The target is a periplasmic heavy metal sensor from a candidate division WOR-3 bacterium.

Target sequence: MFKTLILMMFLTQAPMGGLVEDPMEFSWGILRDKRIAAELKLTADQQKKIADIHYNYSKKIVELRAEIQKRAIDLNKIIESDDFTRNQIEPIIKEIANLEAELRMNRIMELKEMRNVLTLEQREKLRELLKERMRMRMKERQKQIR

Starting minibinder: SSEEILEEIERLLNSADELSDDEFWDALSSILSRGFDKSLFRRLLSEFASGDSPSPLGIVKFLEFIFSNMEYFDLFLEVV

The predicted pose of the binder on its target:
């Protein structure tokens, strides 16, 4: 348990933490790409609504990421001492986990709101594009590991 | 049954801090293979957004698993 908590700290410490290890940001960024907007034939009204949704969620996510980073700094200060205890780090690790869960739930809600802007035809095309990007990501990860 | 699978998922998520990543991954894979569908996925996501949500770490690790498996990623896109 204690060892697992320390390992989770290392896994959650990625700087700007979601960019490389956050598949949701990678996948959702596709709707803000002008080429994809053209391929989906998004109207100007749809693009404005999607931008507004992204703007509102981005403010929430920036605040969550900042708080995560502040807690990670606090944690790193404590673990620099070789005599730290579980009682010192556990509350901070739990707070980071809660913030990361909240961040991911906000990204899911962002996708849901953006999806609701789209027609059924656009949704189906988006689903296929997201699947292809995820497939490419999985191939790249396997190449880098091997 | 659907209720049993949902309860098993919730128990696993609440135990996430007591398992290695491999143990969690294997257990989750086993549970989901037994009948995880759109209806259960929607219920679980609703619980994640509620005040009765499972352990936050469990939620994070669950979503990492979903987004690492094309079958469940496809199901996620269908649910959302």
């Amino acid at each position: 348990m204690f060892k697992t908590l320390i390992l989770m700290m290392f896994l959650t410490q990625a700087p700007m933490g979601g960019l490389v290890e956050d598949p949701m940001e990678f996948s959702w960024g596709i709707l803000r790409d002008k080429r994809i907007a053209a391929e989906l034939k998004l109207t100007a009204d749809q693009q404005k609504k999607i931008a507004d949704i992204h703007y509102n969620y981005s403010k929430k996510i920036v605040e969550l990421r900042a708080e995560i980073q502040k807690r990670a700094i606090d944690l790193n200060k404590i673990i620099e001492s070789d005599d730290f205890t579980r009682n010192q780090i556990e509350p901070i690790i739990k707070e980071i986990a809660n913030l990361e869960a909240e961040l991911r739930m906000n990204r899911i809600m962002e996708l849901k709101e953006m999806r609701n802007v789209l027609t059924l035809e656009q949704r189906e095309k988006l689903r296929e594009l997201l699947k292809e990007r995820m497939r490419m990501r999985m191939k790249e990860r396997q190449k880098q590991i091997r | 049954s659907s209720e049993e699978i949902l309860e098993e998922i919730e128990r696993l998520l609440n135990s996430a801090d007591e398992l290695s990543d491999d143990e969690f991954w294997d257990a989750l894979s086993s549970i989901l293979s037994r009948g995880f569908d759109k209806s259960l996925f929607r219920r679980l996501l609703s619980e994640f957004a509620s005040g009765d949500s499972p352990s936050p770490l469990g939620i994070v690790k669950f979503l990492e698993f979903i987004f690492s498996n094309m079958e469940y990623f496809d199901l996620f896109l269908e649910v959302v």

All structures and binding outcomes here come from computational prediction, and none has been measured.

## Design 1: E64D

E64D improves predicted binding. On binder helix 4, E64 only grazes the target's R104, whereas D64 forms a salt bridge with it. Aspartate is one methylene shorter, which probably places the carboxylate better against the arginine. The binder's F73 also picks up a contact with target F26. This design becomes the current lead.

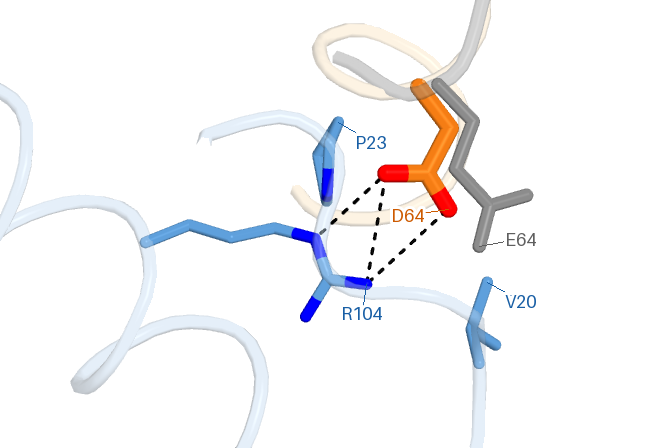
E64D near target V20, P23 and R104, with the old side chain in gray, the new one in orange and target residues in blue. The close-ups each come from a single predicted structure, whose polar contacts are dashed; the text follows the consensus of the predictions, so the two can differ.

## Design 2: F67W/E78K

Once F67W/E78K is made, the modelled interaction with the target is strengthened. On helix 4, F67 rests against target P23 and M24, with a backbone hydrogen bond to R137. W67 loses that bond but keeps both neighbors and extends to R104 and I108.

On helix 5, K78 gives up the salt bridge E78 made with target R127, and binder D74 loses its bridge to R127 too. The broader indole may outweigh those losses, though this pair alone cannot assign credit. Both changes join E64D in the current lead.

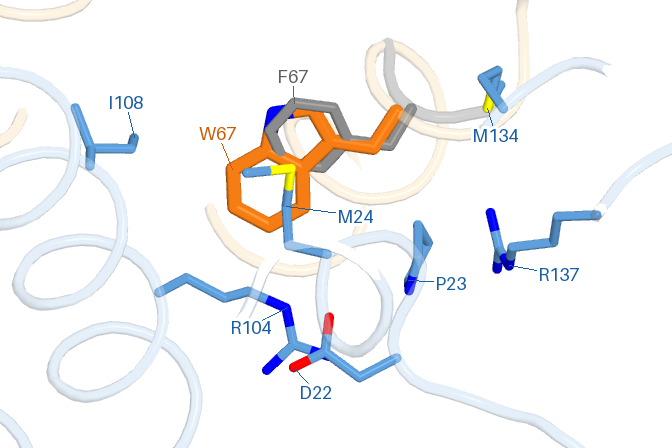
F67W among target P23, M24, R104, I108 and R137.

## Design 3: M70D

With M70D in place, the binder is predicted to underperform the current lead. M70, on helix 5, lies along target K131, M134, R135 and M138. Aspartate gains a salt bridge to R135 and still touches M138, but lets go of K131 and M134. The charge pair apparently cannot replace methionine's nonpolar coverage, so M70 stays.

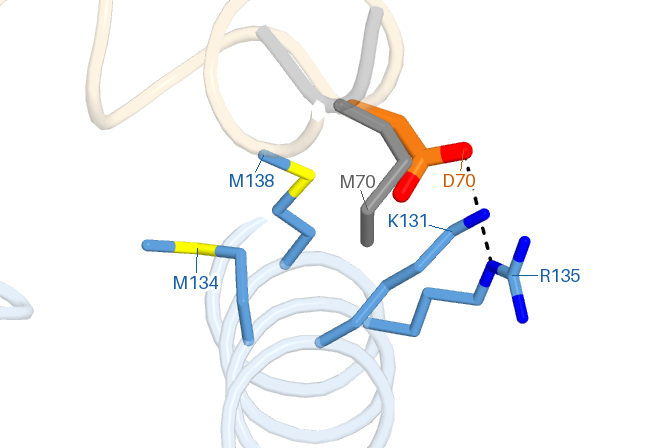
M70D beside target K131, M134, R135 and M138.

## Design 4: L63A/D64N

With L63A/D64N in place, predicted binding is much weaker than for the current lead. The model finds no reliable bound arrangement, so there are no new contacts to inspect. In the lead, L63 sits against target R104 and I108 while D64 pairs with R104. Alanine removes most of the leucine and asparagine removes the charge, so either could be responsible. Neither is kept.

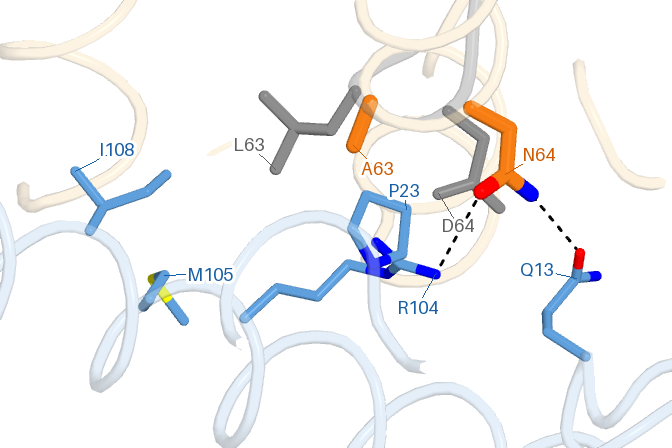
L63A/D64N near target P23, R104, M105 and I108.

## Design 5: L57Q/M70E

L57Q/M70E gives a loss in predicted affinity. On helix 4, Q57 sits closer to target A97 than L57 did. E70 bridges to target R135 and touches M134, but loses methionine's contacts with K131 and M138, while binder L77 slips off K131. The resemblance to M70D suggests that an acid is again a poor trade at 70, although L57Q may contribute. The lead is unchanged.

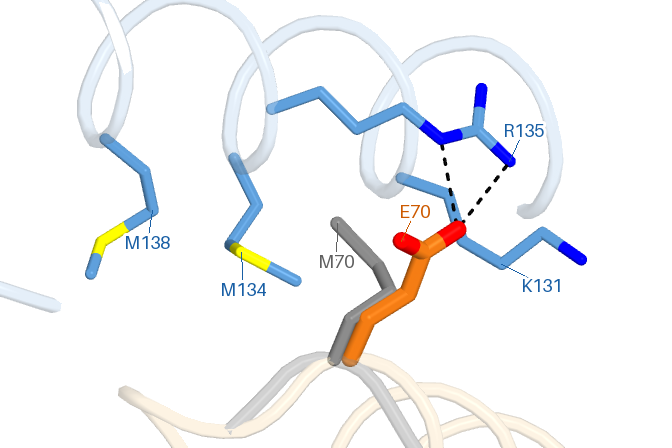
M70E alongside target K131, M134, R135 and M138.

## Design 6: P56S/F73Q

Here's the takeaway for P56S/F73Q: predicted binding deteriorates sharply. S56 keeps proline's contacts with target A97 and N98 and adds a hydrogen bond to N98. On helix 5, Q73 hydrogen-bonds to target S27 but abandons M24, L130 and M134, the nonpolar patch F73 covers.

The whole binder shifts. Its W67 and L77 gain contacts with target S27 and L111, respectively, but F48 leaves target M105, I59 leaves A101 and W67 leaves R104. The new hydrogen bonds seem poor compensation for the lost packing, and both changes are dropped.

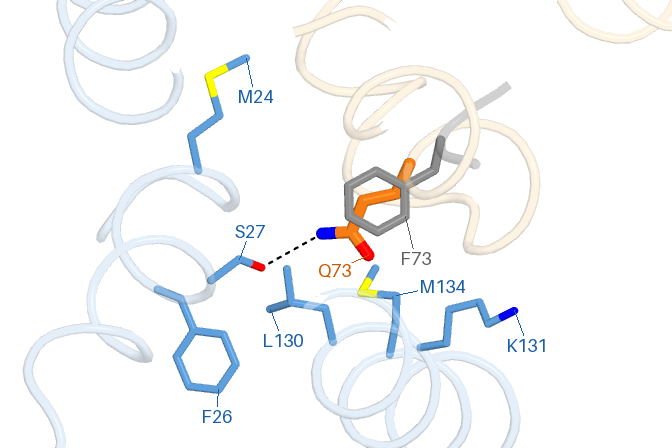
F73Q near target M24, S27, L130 and M134.

## Design 7: E18A/D21Y

E18A/D21Y weakens predicted binding. On helix 1, alanine removes E18's faint contact with target K3. On helix 2, D21 has no lasting partner, while Y21 reaches target A14, P15 and L19. The contacts don't explain why this does worse, and neither change is kept.

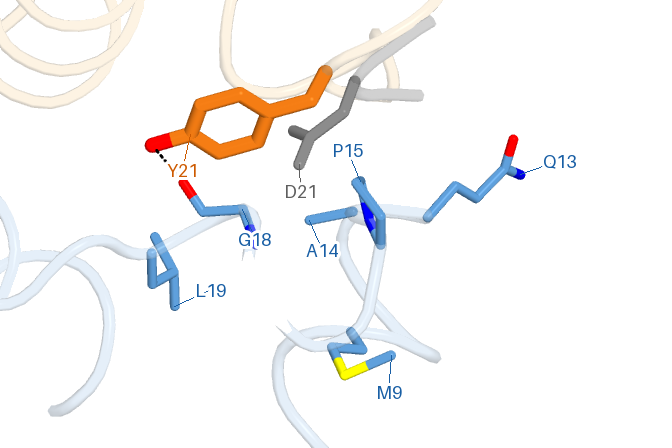
D21Y near target A14, P15 and L19.

## Design 8: D74P/L77I

Once D74P/L77I is made, the modelled interaction is badly undermined. P74 still touches target K131 but cannot make aspartate's salt bridge with it. I77 keeps leucine's contacts with target R127 and L130 and adds a backbone hydrogen bond to R127, yet loses K131. Proline lacks an amide hydrogen and isoleucine branches close to the backbone, so either might also disturb helix 5. The lead stands.

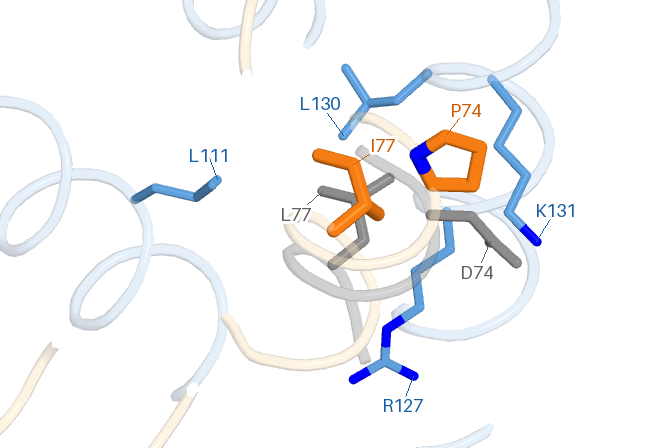
D74P/L77I beside target R127, L130 and K131.

## Design 9: E18Y/L19V

With E18Y/L19V in place, the binder is expected to fall short of the current lead. Position 18 swaps a glancing contact with target K3 for one with R86. Binder position 19, in a loop, has no persistent target contact as either leucine or valine. These small differences don't account for the outcome. Both changes are discarded.

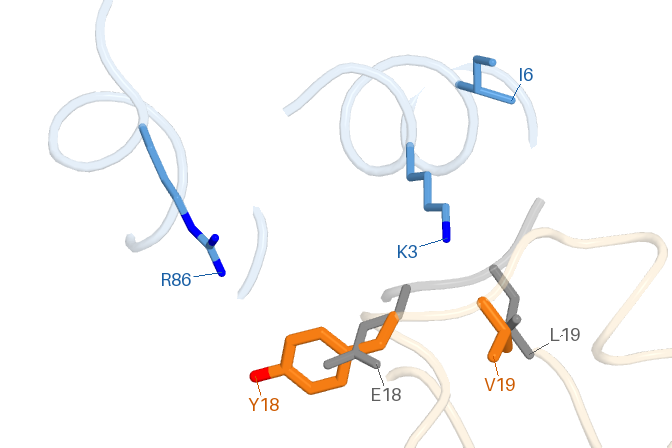
E18Y/L19V near target K3, I6 and R86.

## Design 10: W67L/S68F

With W67L/S68F in place, computed binding is far weaker than for the current lead. L67 still meets target P23 and M24 but misses R104 and I108, which tryptophan reaches. S68 only brushes target P23 and R141, whereas F68 settles against P23. Extra bulk at 68 apparently doesn't replace the reach lost at 67, and could be a problem itself. Neither change is retained.

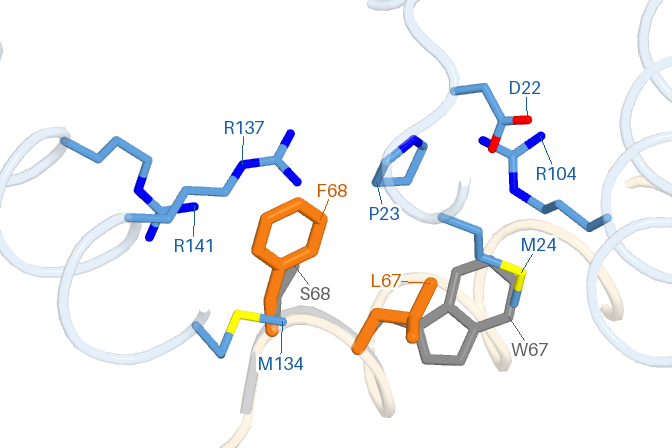
W67L/S68F around target P23, M24, R104 and R141.

## Design 11: F76W

F76W brings a large loss in predicted affinity. F76, on helix 5, nestles against target M24, I108 and L111. Tryptophan keeps I108 and L111 but loses M24 despite being bigger. This hydrophobic spot probably suits the shape of a phenyl ring better than an indole, so F76 stays.

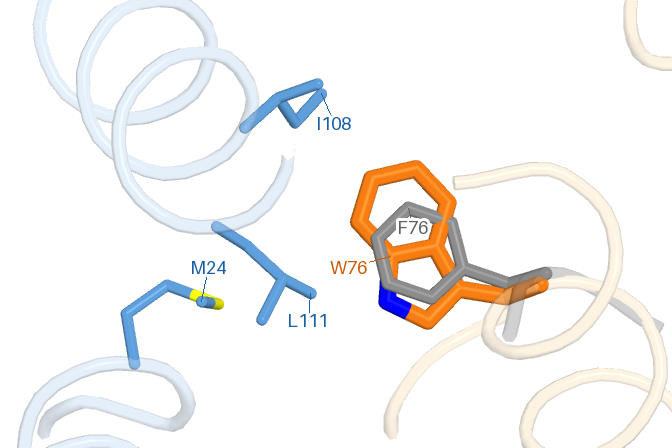
F76W against target M24, I108 and L111.

## Design 12: L19F/L77Q

For L19F/L77Q, the takeaway is that predicted binding deteriorates steeply. F19 adds only a light touch on target K3, where leucine had no stable contact. Q77 stays against target R127 and L130 and gains a backbone hydrogen bond to R115, but loses K131. A polar amide likely suits L130 and the neighboring aliphatic stems less well than leucine does, though L19F isn't ruled out. The lead is kept.

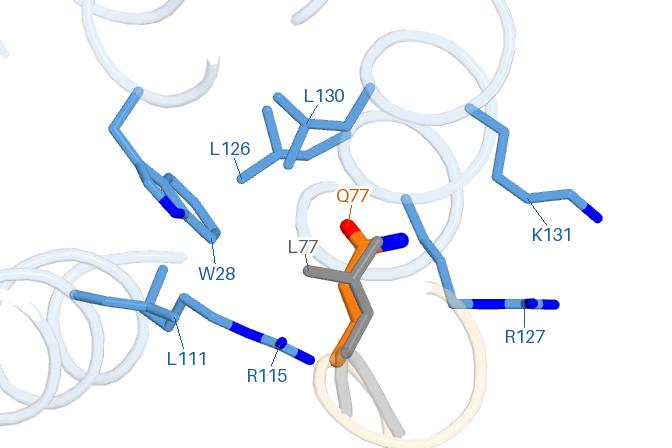
L77Q near target R115, R127, L130 and K131.

## Design 13: L19Y/L63W

L19Y/L63W greatly weakens predicted binding. Y19 gains only a marginal contact with target M1. W63 touches target R104 and I108 just as leucine does, while binder F48 loses target M105. The larger ring may crowd this part of the interface, but the two changes aren't tested separately. Both are dropped.

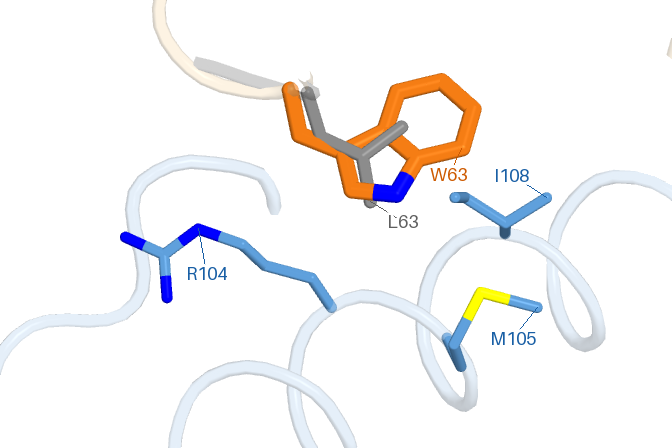
L63W beside target R104, M105 and I108.

## Design 14: W67F

Once W67F is made, the modelled interaction is undermined. Phenylalanine holds on to target P23 but loses M24, R104 and I108. This reversion leaves D64 and K78 in place, so it isolates the benefit of tryptophan, which probably comes from spanning the target's P23/M24 loop and the helix carrying R104 and I108. W67 stays.

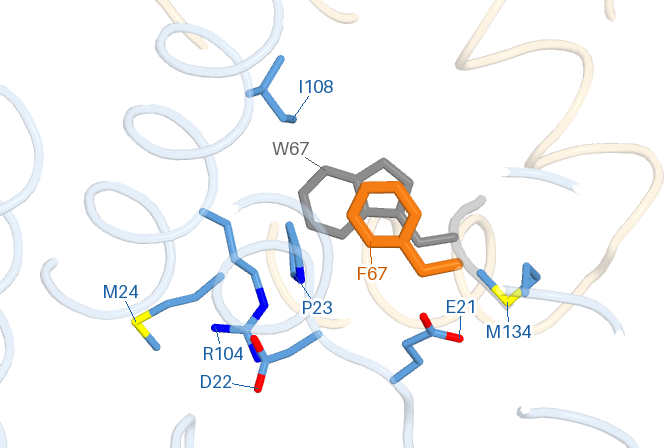
W67F among target P23, M24, R104 and I108.

## Design 15: L77E

With L77E in place, the binder is predicted to fall far behind the current lead. L77 lies against target R127, L130 and K131, but with glutamate the complex can't be modelled reliably. The basic neighbors might seem to invite an acid. More likely, this position needs a nonpolar side chain against their hydrocarbon stems and L130, where burying a carboxylate would be costly. Leucine remains.

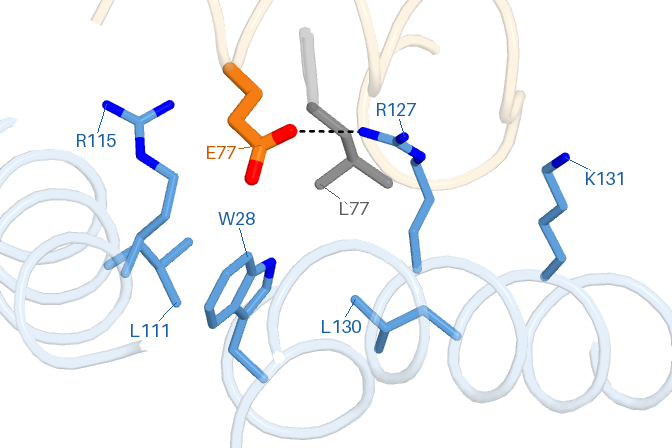
L77E near target L111, R127, L130 and K131.

## Design 16: D64W

With D64W in place, predicted binding is much weaker than for the current lead. D64 touches target P23 and bridges to R104, despite sitting near the like-charged D22. Tryptophan yields no trustworthy docked structure. It removes that possible repulsion, but it cannot form the salt bridge and may be too bulky. D64 is retained.

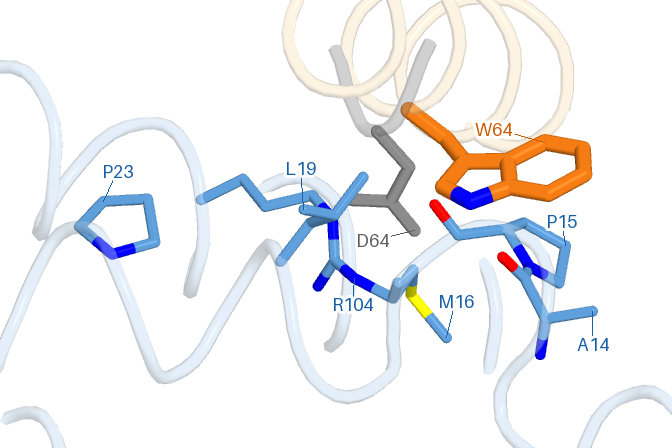
D64W near target L19, P23 and R104.

## Design 17: L57I/W67F

L57I/W67F results in a predicted affinity loss. I57 makes fuller contact with target A97 than leucine does. F67 touches target P23 and M24 but again misses R104 and I108. W67F also does worse alone, so it is the likely cause, and L57I doesn't rescue it. The lead is unchanged.

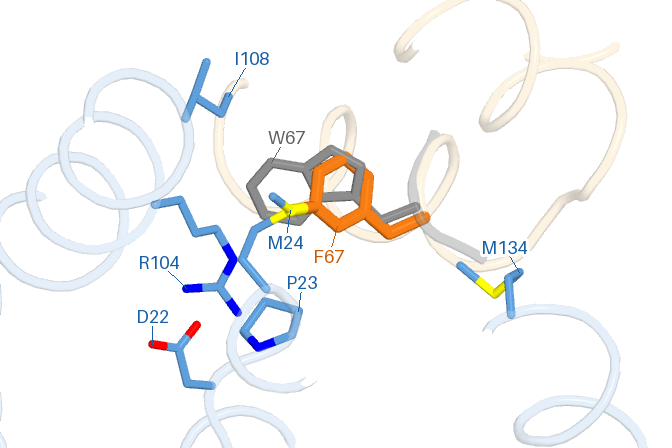
W67F beside target P23, M24, R104 and I108.

## Design 18: D21F/D64M

The takeaway for D21F/D64M is that computed binding deteriorates markedly. F21 reaches target M9, where aspartate had no regular partner. M64 touches target V20 instead of P23 and loses the R104 salt bridge. Binder V60 also leaves R104, while F73 gains target K131. The result fits a need for a short acid at 64, though D21F may share responsibility. Neither change is kept.

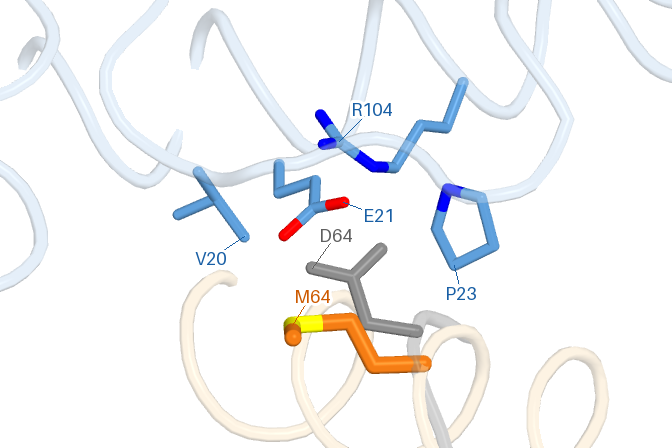
D64M near target V20, P23 and R104.

## Design 19: I59M/W67Q

I59M/W67Q severely weakens predicted binding. On helix 4, M59 keeps isoleucine's contact with target A101 and adds M105. Q67 touches target P23 and M24 and makes a backbone hydrogen bond to R137, but lacks tryptophan's reach to R104 and I108. That gap recurs with every smaller residue at 67, making it a plausible cause, though I59M isn't tested alone. Both changes are dropped.

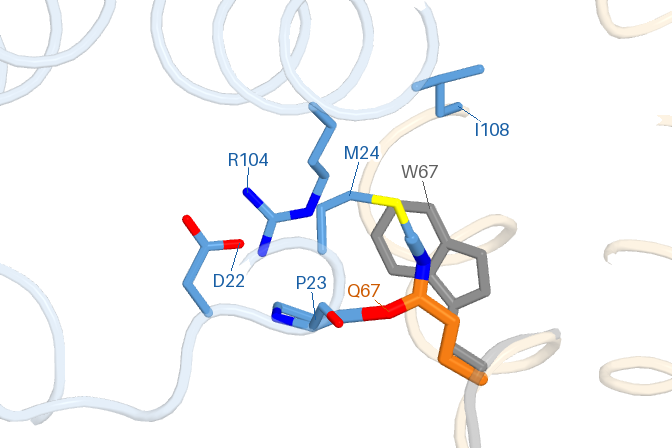
W67Q among target P23, M24, R104 and I108.

## The best design and what the target wants

The overall best is Design 2, carrying E64D/F67W/E78K. It is predicted to bind far better than the starting minibinder, with a confidently modelled interface.

Final sequence: SSEEILEEIERLLNSADELSDDEFWDALSSILSRGFDKSLFRRLLSEFASGDSPSPLGIVKFLDFIWSNMEYFDLFLKVV

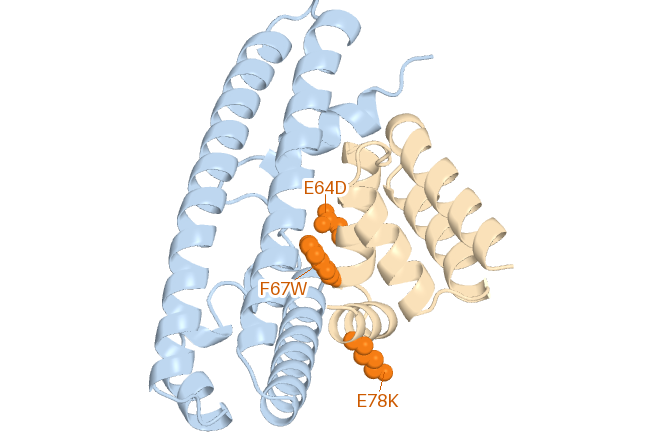
The final complex, with the target in pale blue, the binder in pale orange and side chains that differ from the start as orange spheres.

Binder helices 4 and 5 carry most of the interface. On helix 4, the predictions favor a short acid at 64 to pair with target R104, and tryptophan at 67 to stretch from target P23 and M24 to R104 and I108. P56, I59, V60 and L63 line the target helix from A97 to I108. Leucine looks the safest size at 63, although its alternatives only appear in paired changes.

On helix 5, the predictions favor well-fitted nonpolar side chains: methionine at 70 along target K131, M134, R135 and M138, phenylalanine at 76 against M24, I108 and L111, and leucine at 77 against R127, L130 and K131. F73 over target M24, L130 and M134, and D74 paired with K131, also look worth keeping, on less direct evidence. K78 is carried along, but its own contribution is unknown.

The predictions argue against putting acids at 70 or 77 just because basic residues are nearby, enlarging F76, shrinking W67 or replacing D64 with a bulky neutral residue. No design that changes binder position 18, 19 or 21 improves on the lead. Overall, they favor close nonpolar packing, including along the target's lysine and arginine stems, with salt bridges where they cost none of that packing.